# A nanobody on a DUF7662 domain: worked problems at one interface

## The site and the starting binder

Met36 is the residue to picture first. It lies on a helix of the target, a DUF7662 domain-containing protein from Sphingobium lactosutens, and in the starting model five side chains of the binder gather on it. Around it lie the greasy Ile37 and Ile38, the charged Glu17 and Lys33, and a Gly39-Gly40-Pro41 turn.

The binder is a nanobody, which grips with three loops (CDR1, CDR2 and CDR3) and some of its framework. Numbering is sequential along each chain, not an antibody scheme. Every structure and every binding effect below comes from computation, and none has been measured.

Target sequence: MRGTEKIMAGKYEALREHLKNCKFAEFELTFAKIEMIIGGPLPKSAYTPQFWANTSDLTQPQRKAIAASGFESFLISGSKKVKFKRL

Starting binder sequence: QVQLVESGGGSVQPGGSLRLSCVVSGYTISRLNIGWFRQVPGKGLEWVSGINYFDRGAYYADSVKGRFTISQDNAKNTVYLQMNSLKPEDTAMYYCAAYDFYTPGGEGKDYWGKGTQVTVSS

Predicted starting complex, target first:
């Protein structure tokens, strides 16, 4: 409800919009494709599984966007790819 | 129908400047995520800079912050990348790329230019 939500919404709003419109229940996206979708860089922390892991902690904006779209995500180790699965 | 045409590449010495242009036809740039990727032969694509459709913000990779500036001219349907303080590490093929969130299939669509070469060497 604070200005923080609006500031972060722009970057990851694009990811939420992409996932909301997606017809497939399971697919992979490269980091390059994700950066194209969000129109901005992924942080260094995106190289860790924890950044993408399905958790109950929704204070992180990427987790909020992915969960709000009805998806979970998993880093594909060593390949700069993320797997998305519809819950 | 949608075309992205880059220009402004070339060879410069370290510390030099170049301005890349991407002229878009067949679609209005204000409805797209649009920006720049680069690629060194044999390596993957690196996102460089972009303008986000949803918040209109300009964003940069850490490796270019403070040196590169992205801008757009909606009247000319053109995106620019001003590259200052160029380093040999900036040598790459630079691609204009765009993403449209709203296509008939419900999936977004990406568009790519053919690229413009930037070479930074002594």
């Amino acid at each position: 409800m604070r200005g923080t939500e609006k500031i972060m919404a722009g970057k990851y709003e694009a990811l939420r919009e992409h996932l909301k419109n997606c017809k497939f229940a399971e697919f992979e996206l490269t980091f390059a494709k994700i950066e194209m979708i969000i129109g901005g860089p992924l942080p260094k922390s995106a190289y860790t599984p924890q950044f993408w892991a399905n958790t109950s902690d929704l204070t992180q904006p990427q987790r909020k966007a992915i969960a709000a779209s009805g998806f979970e995500s998993f880093l594909i180790s060593g390949s700069k790819k993320v797997k998305f699965k519809r819950l | 129908q949608v075309q992205l045409v880059e220009s402004g590449g070339g060879s410069v010495q370290p510390g030099g400047s170049l301005r890349l242009s991407c002229v878009v036809s067949g679609y209005t740039i204000s409805r797209l995520n649009i920006g720049w990727f680069r690629q060194v032969p044999g390596k993957g694509l690196e996102w460089v800079s972009g303008i986000n459709y949803f918040d209109r913000g300009a964003y940069y990779a850490d490796s270019v912050k403070g040196r590169f500036t992205i801008s757009q001219d909606n009247a000319k349907n053109t995106v620019y990348l001003q590259m200052n303080s160029l380093k040999p590490e900036d040598t790459a093929m630079y691609y204009c790329a765009a993403y449209d969130f709203y296509t008939p299939g419900g999936e977004g669509k990406d568009y790519w230019g053919k690229g413009t070469q930037v070479t930074v060497s002594s």

In each problem a variant is compared with the incumbent, the best design so far. Mutations are carried forward only when the variant replaces it.

## CDR3 over the helices

Problem. Phe101 of the binder packs on target Ala14, Glu17 and Ile37, while binder Glu107 packs on target Phe24. If F101W/E107D were adopted, would it be worth keeping for binding purposes?

Solution. No, binding is predicted to decline, and the incumbent stays. Trp101 keeps only Glu17. Asp107 loses Phe24, though its backbone now hydrogen-bonds to target His18. Tyr102 also lets go of Glu17, and Asn33 of the Met36 backbone. Tryptophan is larger than phenylalanine and may not fit the same place.

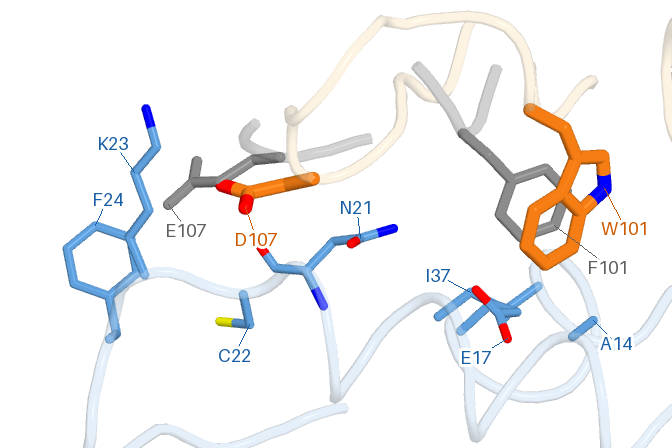
Close-up of F101W/E107D, with the old side chains gray, the new ones orange and target residues including Ala14, Glu17, Phe24 and Ile37 blue. Throughout, dashed lines are the polar contacts of just the one model drawn; some don't hold up in repeat predictions, and the text doesn't count them.

Problem. Tyr102, in CDR3, hydrogen-bonds to and packs on target Glu17; nearby Gly106 only grazes Asn21. Does Y102A/G106P make this a weaker binder of the target?

Solution. Yes, a weaker binder by prediction, so the incumbent stands. Ala102 has no steady contact with the target; alanine is small and has no hydroxyl, which probably explains the loss of Glu17. Pro106 does gain, packing on Cys22 and Phe24 with a backbone hydrogen bond to His18, but the variant as a whole still falls short.

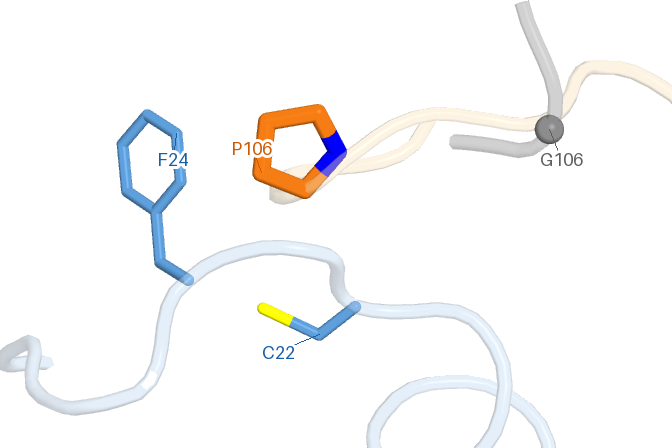
Close-up of G106P, with the old binder laid onto the new pose and target residues Cys22 and Phe24 drawn.

Problem. Asp110, late in CDR3, forms a salt bridge with target Lys33 and packs on Met36. Characterise the binding outcome of F101S/D110G.

Solution. Impaired binding, according to the model; the incumbent is unchanged. Ser101 merely brushes Ala14 and Asn21, and Gly110 has no side chain with which to hold Lys33. Tyr102 loses its hydrogen bond to Glu17 as well. The likeliest reading is that both new residues are too small to replace what was there, though the pair cannot be separated.

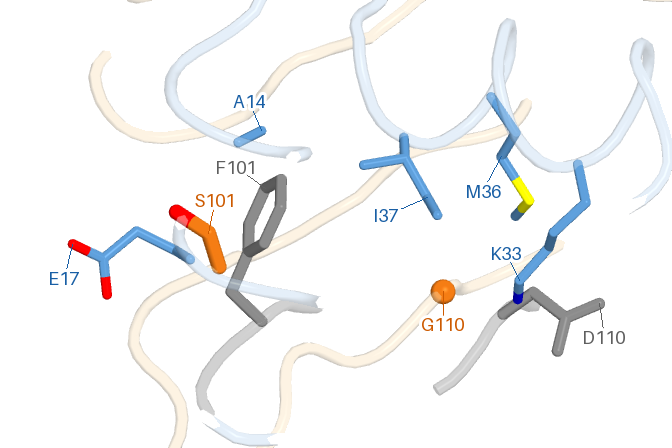
Close-up of F101S/D110G, with target residues Ala14, Glu17, Lys33, Met36 and Ile37 drawn.

## The outer edge of CDR2

Problem. Tyr59, in CDR2, packs on target Gly40 and Pro41. Asp110 still holds its salt bridge with Lys33. Briefly: Y59R/D110S and binding?

Solution. The mutations are predicted to improve it, and the variant becomes the incumbent, carrying Arg59 and Ser110. Arg59 packs on Lys11 and Gly40. Ser110 exchanges the salt bridge for a hydrogen bond to Lys33 and keeps its packing on Met36. The contacts do not explain the gain: a salt bridge is lost, and arginine sits near a lysine of like charge. Nor can the credit be divided between the two.

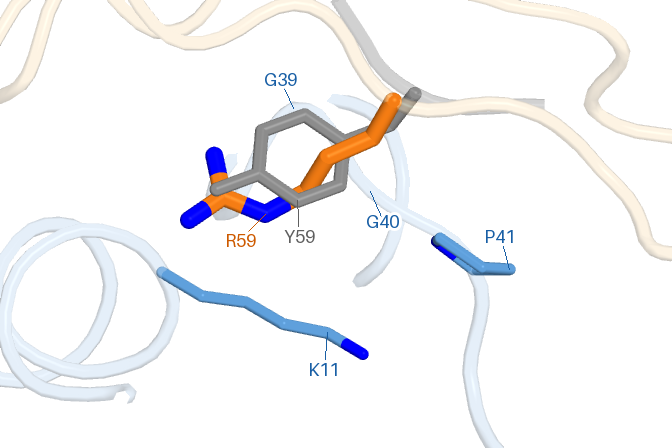
Close-up of Y59R, with target residues Lys11, Gly39, Gly40 and Pro41 drawn.

## CDR1 and CDR2 at the helix end

Problem. Asn33, in CDR1, hydrogen-bonds to the backbone of target Met36 and Ile37, and Asn52, in CDR2, to that of Gly10 and Ile38. Asp55 packs on Gly10 and Glu107 on Phe24. Had the design carried N33F/N52I/D55G/E107V, would it have held the target more firmly?

Solution. No, far less firmly, in the model's estimate, and the incumbent stays. The prediction offers no dependable placement for this variant, so its new contacts cannot be read. One plausible factor is that the side chains of Phe33 and Ile52 are nonpolar and cannot replace the asparagines' hydrogen bonds.

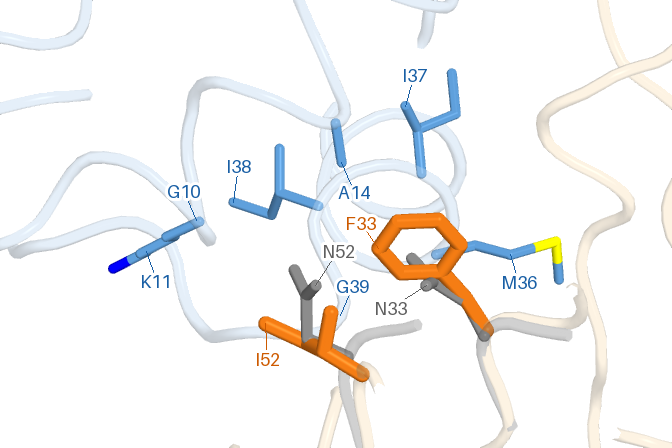
Close-up of N33F/N52I, with the variant laid onto the earlier design's pose and target residues including Gly10, Met36, Ile37 and Ile38 drawn.

Problem. The same two asparagines are exchanged again, now alongside Arg59 and Phe101. How does N33Y/N52K/R59Y/F101N look for binding?

Solution. Poor: binding is predicted to deteriorate badly, and the incumbent holds. Again the variant has no trustworthy pose. What is at stake is clear from the incumbent: two sets of backbone hydrogen bonds, Arg59 on Lys11 and Gly40, and Phe101 on Ala14, Glu17 and Ile37. Asn101 is polar and not aromatic, so it is probably a poor stand-in for Phe101, but four mutations share the blame.

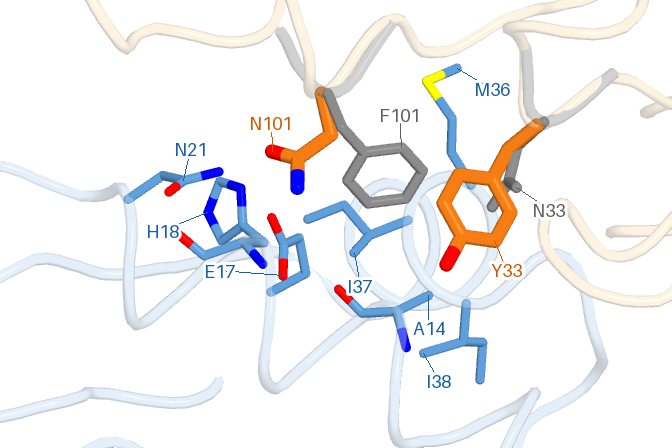
Close-up of N33Y/F101N, with the variant laid onto the earlier design's pose and target residues including Ala14, Glu17, Met36 and Ile37 drawn.

Problem. Phe54, in CDR2, packs on target Ala14 and Glu17. If F54L/R59Y were adopted, would it be worth keeping for binding purposes?

Solution. No, the computed binding declines, and the incumbent keeps Phe54 and Arg59. Leu54 retains Ala14 but not Glu17. Tyr59 returns to Gly40 and Pro41, giving up Lys11. Elsewhere Tyr102 loses Glu17 and Trp47 loses Gly39. Leucine lacks phenylalanine's flat aromatic ring, which may account for the thinner packing at 54.

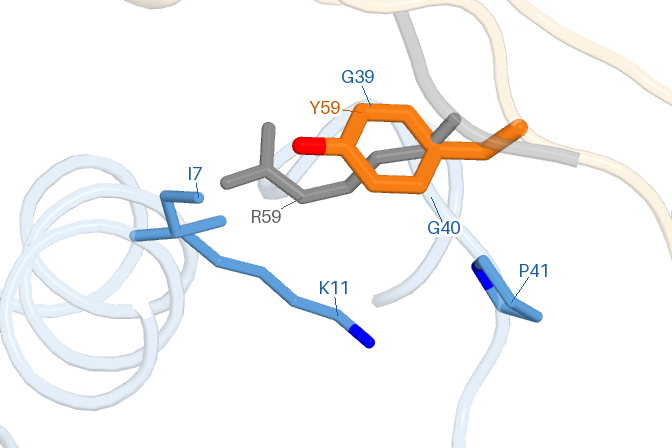
Close-up of R59Y, with target residues Ile7, Lys11, Gly39, Gly40 and Pro41 drawn.

Problem. Ala98, at the start of CDR3, lies lightly against target Met36, while Arg59 packs on Lys11 and Gly40. Does R59G/A98V make this a weaker binder of the target?

Solution. Yes, a much weaker one, by prediction; the incumbent remains. No reliable pose emerges, so the effect of Val98 is unknown. Gly59 has no side chain to lay over Lys11 and Gly40, which probably costs something, but the size of the drop cannot be pinned on either mutation.

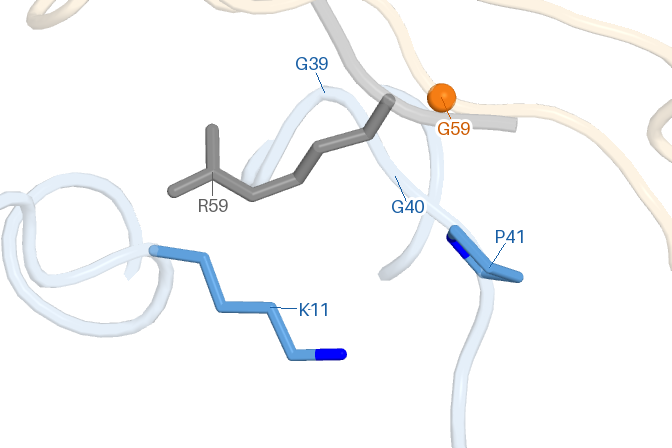
Close-up of R59G, with target residues Lys11, Gly39, Gly40 and Pro41 drawn.

## Several loops at once

Problem. Asn33 holds the backbone of Met36 and Ile37, Asp55 packs on Gly10, Phe101 on Ala14, Glu17 and Ile37, and Tyr102 holds Glu17. Characterise the binding outcome of N33S/D55V/F101P/Y102L.

Solution. Impaired binding, as modelled, so nothing is carried forward. Ser33 keeps one of its two hydrogen bonds, to Met36. Val55 makes only passing contact with Ile7, and neither Pro101 nor Leu102 settles on the target. Phe54 gains Glu13, a small return. Leucine cannot form tyrosine's hydrogen bond to Glu17, a likely part of the loss.

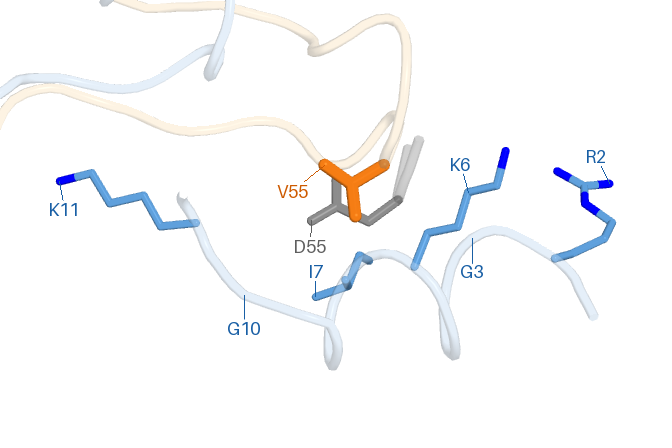
Close-up of D55V, with target residues including Ile7, Gly10 and Lys11 drawn.

Problem. Tyr99, in CDR3, hydrogen-bonds to target His18 and packs on Lys33, Met36 and Ile37. Briefly: D55G/R59D/A98Y/Y99K and binding?

Solution. The mutations are expected to impair it severely, and the incumbent stands. With no credible pose, only the old contacts can be discussed: Asp55 on Gly10, Arg59 on Lys11 and Gly40, and Tyr99's cluster. Lys99 would bring a positive charge to a spot beside Lys33, which is probably unwelcome, but three other mutations came with it.

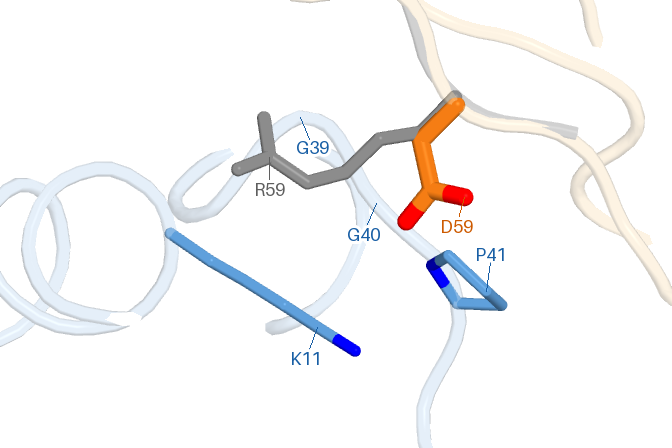
Close-up of R59D, with the variant laid onto the earlier design's pose and target residues Lys11, Gly39, Gly40 and Pro41 drawn.

Problem. Asn33 is again replaced by phenylalanine, this time with a small change at Gly106, which touches Asn21 only lightly. Had the design carried N33F/G106A, would it have held the target more firmly?

Solution. No, far less firmly by prediction, and the incumbent stays. Here the pose can be read. Phe33 packs on Met36 and Ile37, but its side chain cannot make asparagine's hydrogen bonds to their backbone, a probable cost. Arg59 also loses Lys11 and Gly40, Tyr102 loses its hydrogen bond to Glu17, and Ala106 touches nothing steadily.

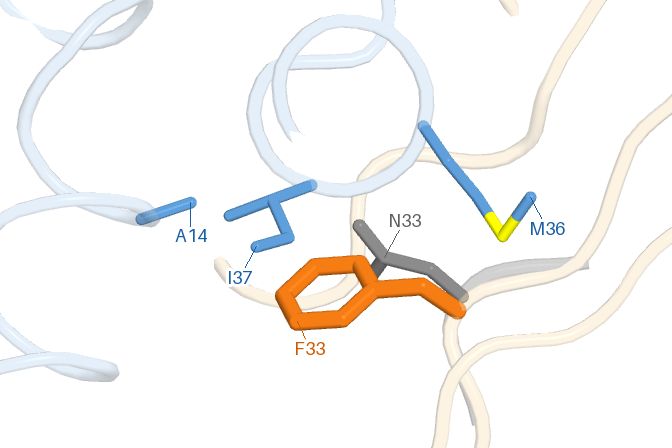
Close-up of N33F, with the old binder laid onto the new pose and target residues Ala14, Met36 and Ile37 drawn.

Problem. Two conservative changes: Asp55, on Gly10, gains length, and Tyr102, on Glu17, loses only its hydroxyl. How does D55E/Y102F look for binding?

Solution. Poor; binding is predicted to deteriorate, and the incumbent is kept. Glu55 trades its packing for faint touches on Ile7, Gly10 and Lys11. Phe102 has no steady contact at all. Without the hydroxyl it cannot hydrogen-bond to Glu17, a reasonable partial explanation. Phe54 also loses Glu17, and the backbone of Gly105 loses its hydrogen bond to Lys23.

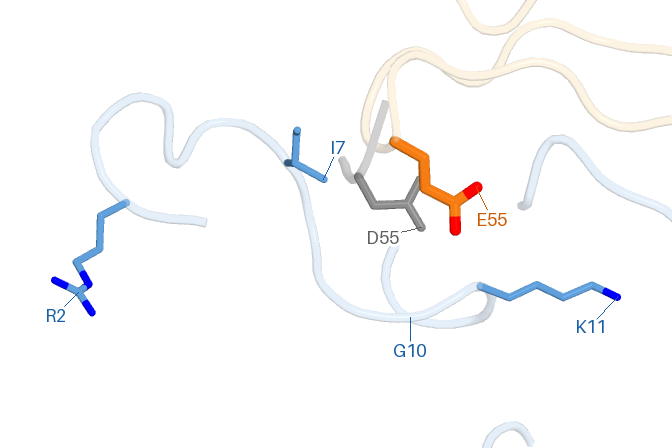
Close-up of D55E, with target residues Arg2, Ile7, Gly10 and Lys11 drawn.

Problem. Asp55 now loses its charge while keeping nearly its size, and Arg59 becomes much shorter. If D55N/R59T were adopted, would it be worth keeping for binding purposes?

Solution. No, binding declines in the prediction, and the incumbent retains both residues. Asn55 has no lasting contact. Thr59 finds a hydrogen bond to the backbone of Gly39 and still packs on Gly40, but it no longer reaches Lys11, presumably because it is so much shorter than arginine. Gly105 again loses its hydrogen bond to Lys23.

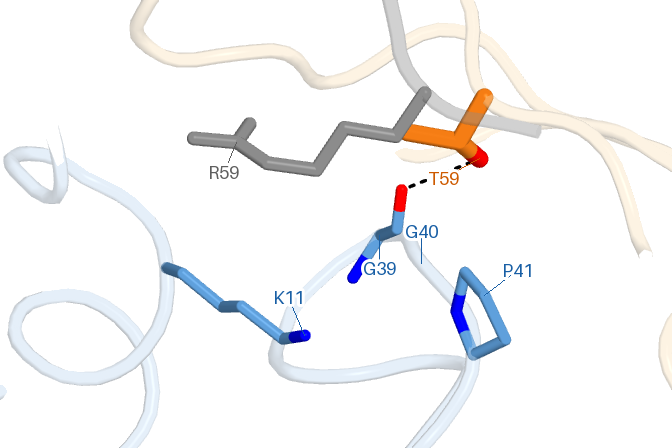
Close-up of R59T, with target residues Lys11, Gly39, Gly40 and Pro41 drawn.

## Position 33 and the base of CDR2

Problem. Gly50, at the base of CDR2, lies lightly against target Gly39, and Asn33 still holds Met36 and Ile37. Does N33I/G50H make this a weaker binder of the target?

Solution. Yes, a far weaker binder in the model, and the incumbent is unmoved. The variant's pose is too uncertain to read. His50 puts a sizeable side chain where glycine had none, so crowding is a fair suspicion, but Ile33 changes at the same time.

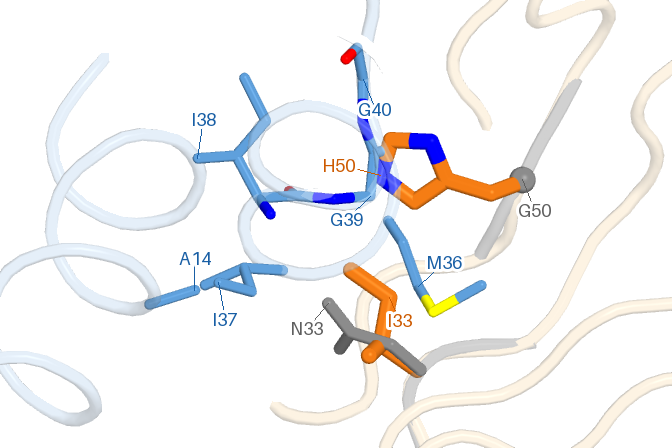
Close-up of N33I/G50H, with the variant laid onto the earlier design's pose and target residues including Met36, Ile37, Gly39 and Gly40 drawn.

Problem. Asn33 is now replaced by a small polar residue, and Ile51, a CDR2 residue with no steady contact, by a long charged one. Characterise the binding outcome of N33T/I51R.

Solution. Improved binding, as predicted, so the new incumbent carries Thr33 and Arg51 as well as Arg59 and Ser110. The contacts do not say why. Thr33 only skims Met36 through Gly39, without asparagine's hydrogen bonds, and Arg51 grazes Gly39. Phe54 does regain packing on Glu13. Which mutation matters remains open.

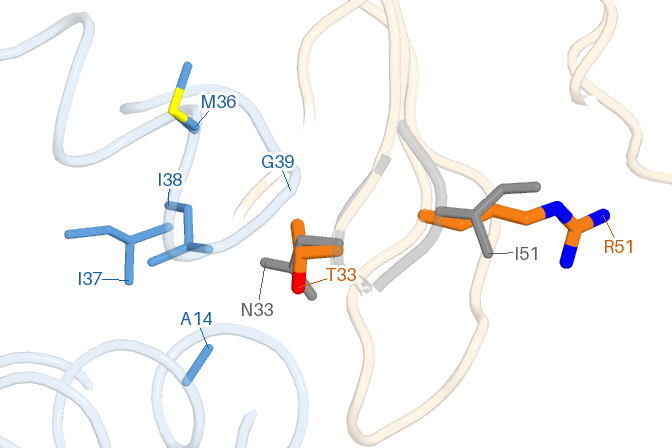
Close-up of N33T/I51R, with target residues Ala14, Met36, Ile37, Ile38 and Gly39 drawn.

## CDR3 and its surroundings

Problem. Tyr99 hydrogen-bonds to His18 and packs on Met36 and Ile37, whereas Ala58, Asp100 and Pro104 have no steady contact. Briefly: A58T/Y99H/D100S/P104S and binding?

Solution. The mutations are predicted to improve it, and all four join the incumbent. His99 repeats tyrosine's contacts, and the other three new residues still touch nothing steadily. The gains appear elsewhere: Thr33 now hydrogen-bonds to the backbone of Ile37, and Asn52 packs on Ile38 and moves a hydrogen bond from the Gly10 backbone to that of Lys11. These may contribute, but no single mutation can claim them.

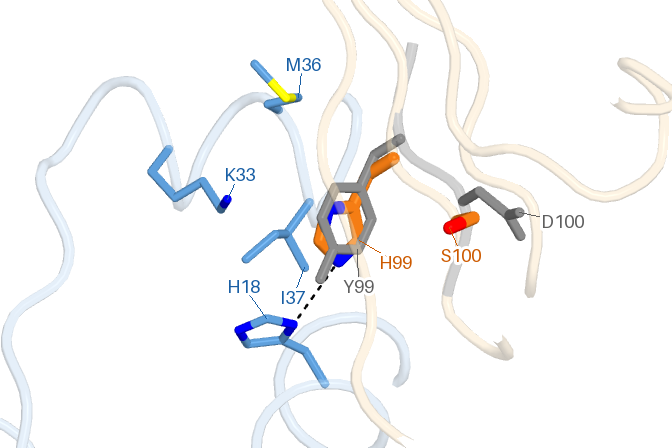
Close-up of Y99H/D100S, with target residues His18, Lys33, Met36 and Ile37 drawn.

Problem. Ala98 lies lightly against Met36, and Gly108, late in CDR3, against His18. Had the design carried A98K/G108H, would it have held the target more firmly?

Solution. No, much less firmly by prediction; the incumbent stays. His108 actually gains packing on His18, Asn21 and Cys22, while Lys98 touches Met36 no more than alanine did. Yet Thr33 loses its hydrogen bond to Ile37, Asn52 its packing on Ile38, and Phe101 its packing on His18. The added bulk may disturb its neighbours, so more local contact need not mean better binding.

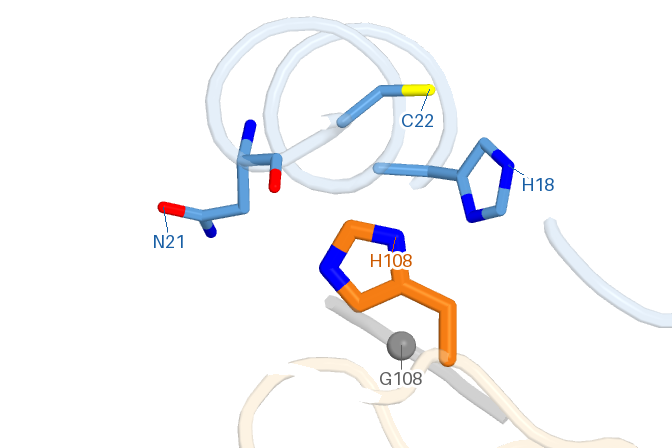
Close-up of G108H, with target residues His18, Asn21 and Cys22 drawn.

Problem. Thr33 holds Ile37 and Asn52 holds Lys11 and Ile38. Phe101 packs on Ala14, Glu17, His18 and Ile37, and its backbone hydrogen-bonds to Asn21. Ala97 just meets Met36. How does T33N/N52S/A97K/F101L look for binding?

Solution. Poor: a large predicted loss, and the incumbent is kept. The model does not settle on a pose. Leu101 is greasy but not aromatic, which may weaken the broad packing seen with phenylalanine. Asn33 returns here in a losing variant, though with three companions it cannot be judged alone.

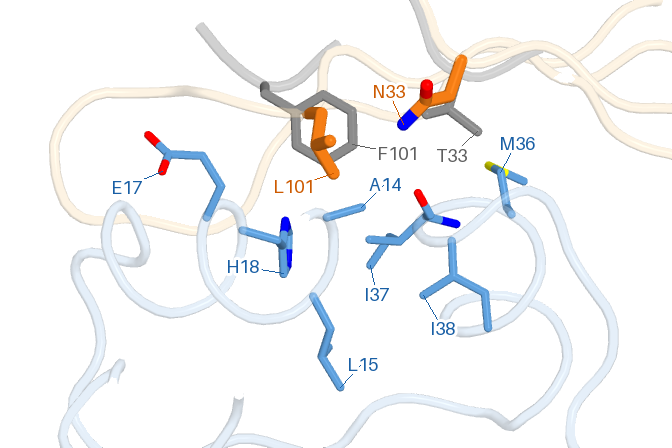
Close-up of T33N/F101L, with the variant laid onto the earlier design's pose and target residues including Ala14, Glu17, Met36 and Ile37 drawn.

Problem. Glu107 packs on Cys22 and Lys23 and hydrogen-bonds to the Lys23 backbone. Asp55 packs on Gly10 and hydrogen-bonds to the Lys11 backbone. Asn52 and Phe101 are as before. If N52M/D55F/F101I/E107K were adopted, would it be worth keeping for binding purposes?

Solution. No, binding is predicted to decline sharply, and the incumbent remains. There is no dependable pose to inspect. Lys107 would set a positive charge beside Lys23 in place of a negative one, a likely penalty, though three other contact residues change too.

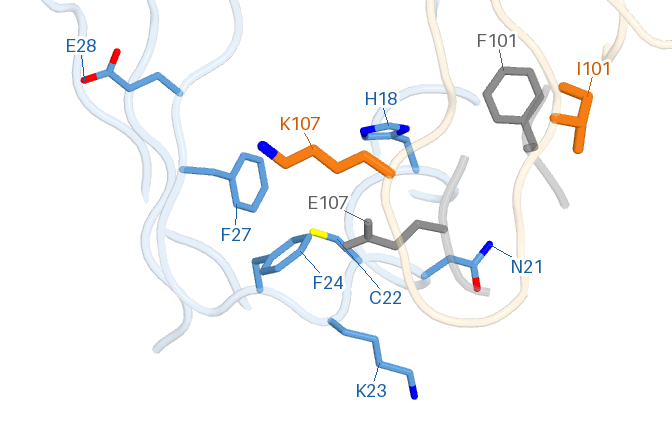
Close-up of F101I/E107K, with target residues including His18, Asn21, Cys22, Lys23 and Phe24 drawn.

## The finished interface

The last incumbent is the best design overall. It differs from the start by N33T, I51R, A58T, Y59R, Y99H, D100S, P104S and D110S, and is predicted to bind far better than the starting binder.

Final binder sequence: QVQLVESGGGSVQPGGSLRLSCVVSGYTISRLTIGWFRQVPGKGLEWVSGRNYFDRGTRYADSVKGRFTISQDNAKNTVYLQMNSLKPEDTAMYYCAAHSFYTSGGEGKSYWGKGTQVTVSS

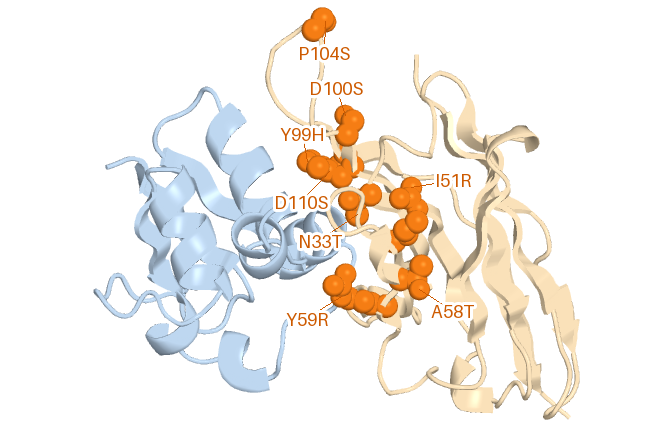
The whole final complex, with the target pale blue, the binder pale orange and the side chains that differ from the start shown as orange spheres.

## What this target wants from a binder

Mutations always came in groups, so these lessons are what the predictions favor, not proofs for single residues.

Over Ala14, Glu17 and Ile37, the predictions favor phenylalanine at 101: tryptophan, serine, asparagine, proline, leucine and isoleucine all appear only in losing variants. Phe54 supports it, and leucine there fared worse. Tyrosine at 102 suits Glu17, since alanine, leucine and phenylalanine all lose the contact.

Along the backbone from Met36 to Ile38, position 33 favors a small polar side chain. Threonine is in the final design; serine lost in a crowded variant, and phenylalanine, tyrosine and isoleucine fared badly. Keep Asn52, whose side chain reaches backbone on both sides of the site; every variant replacing it did far worse.

Near Gly10 and Lys11, keep Asp55, as even glutamate and asparagine lost. Position 59 favors arginine over tyrosine, threonine, glycine or aspartate, though its contacts do not explain why. Glu107 suits the Lys23 region better than aspartate, valine or lysine did.

Around Lys33, serine at 110 serves in place of aspartate, whereas glycine lost. At 99, histidine or tyrosine can hold His18, Met36 and Ile37; lysine appeared only in a failure. Finally, avoid adding bulk at the tight spots, Gly50, Ala97, Ala98 and Gly108, since every variant that did so was predicted to bind far worse.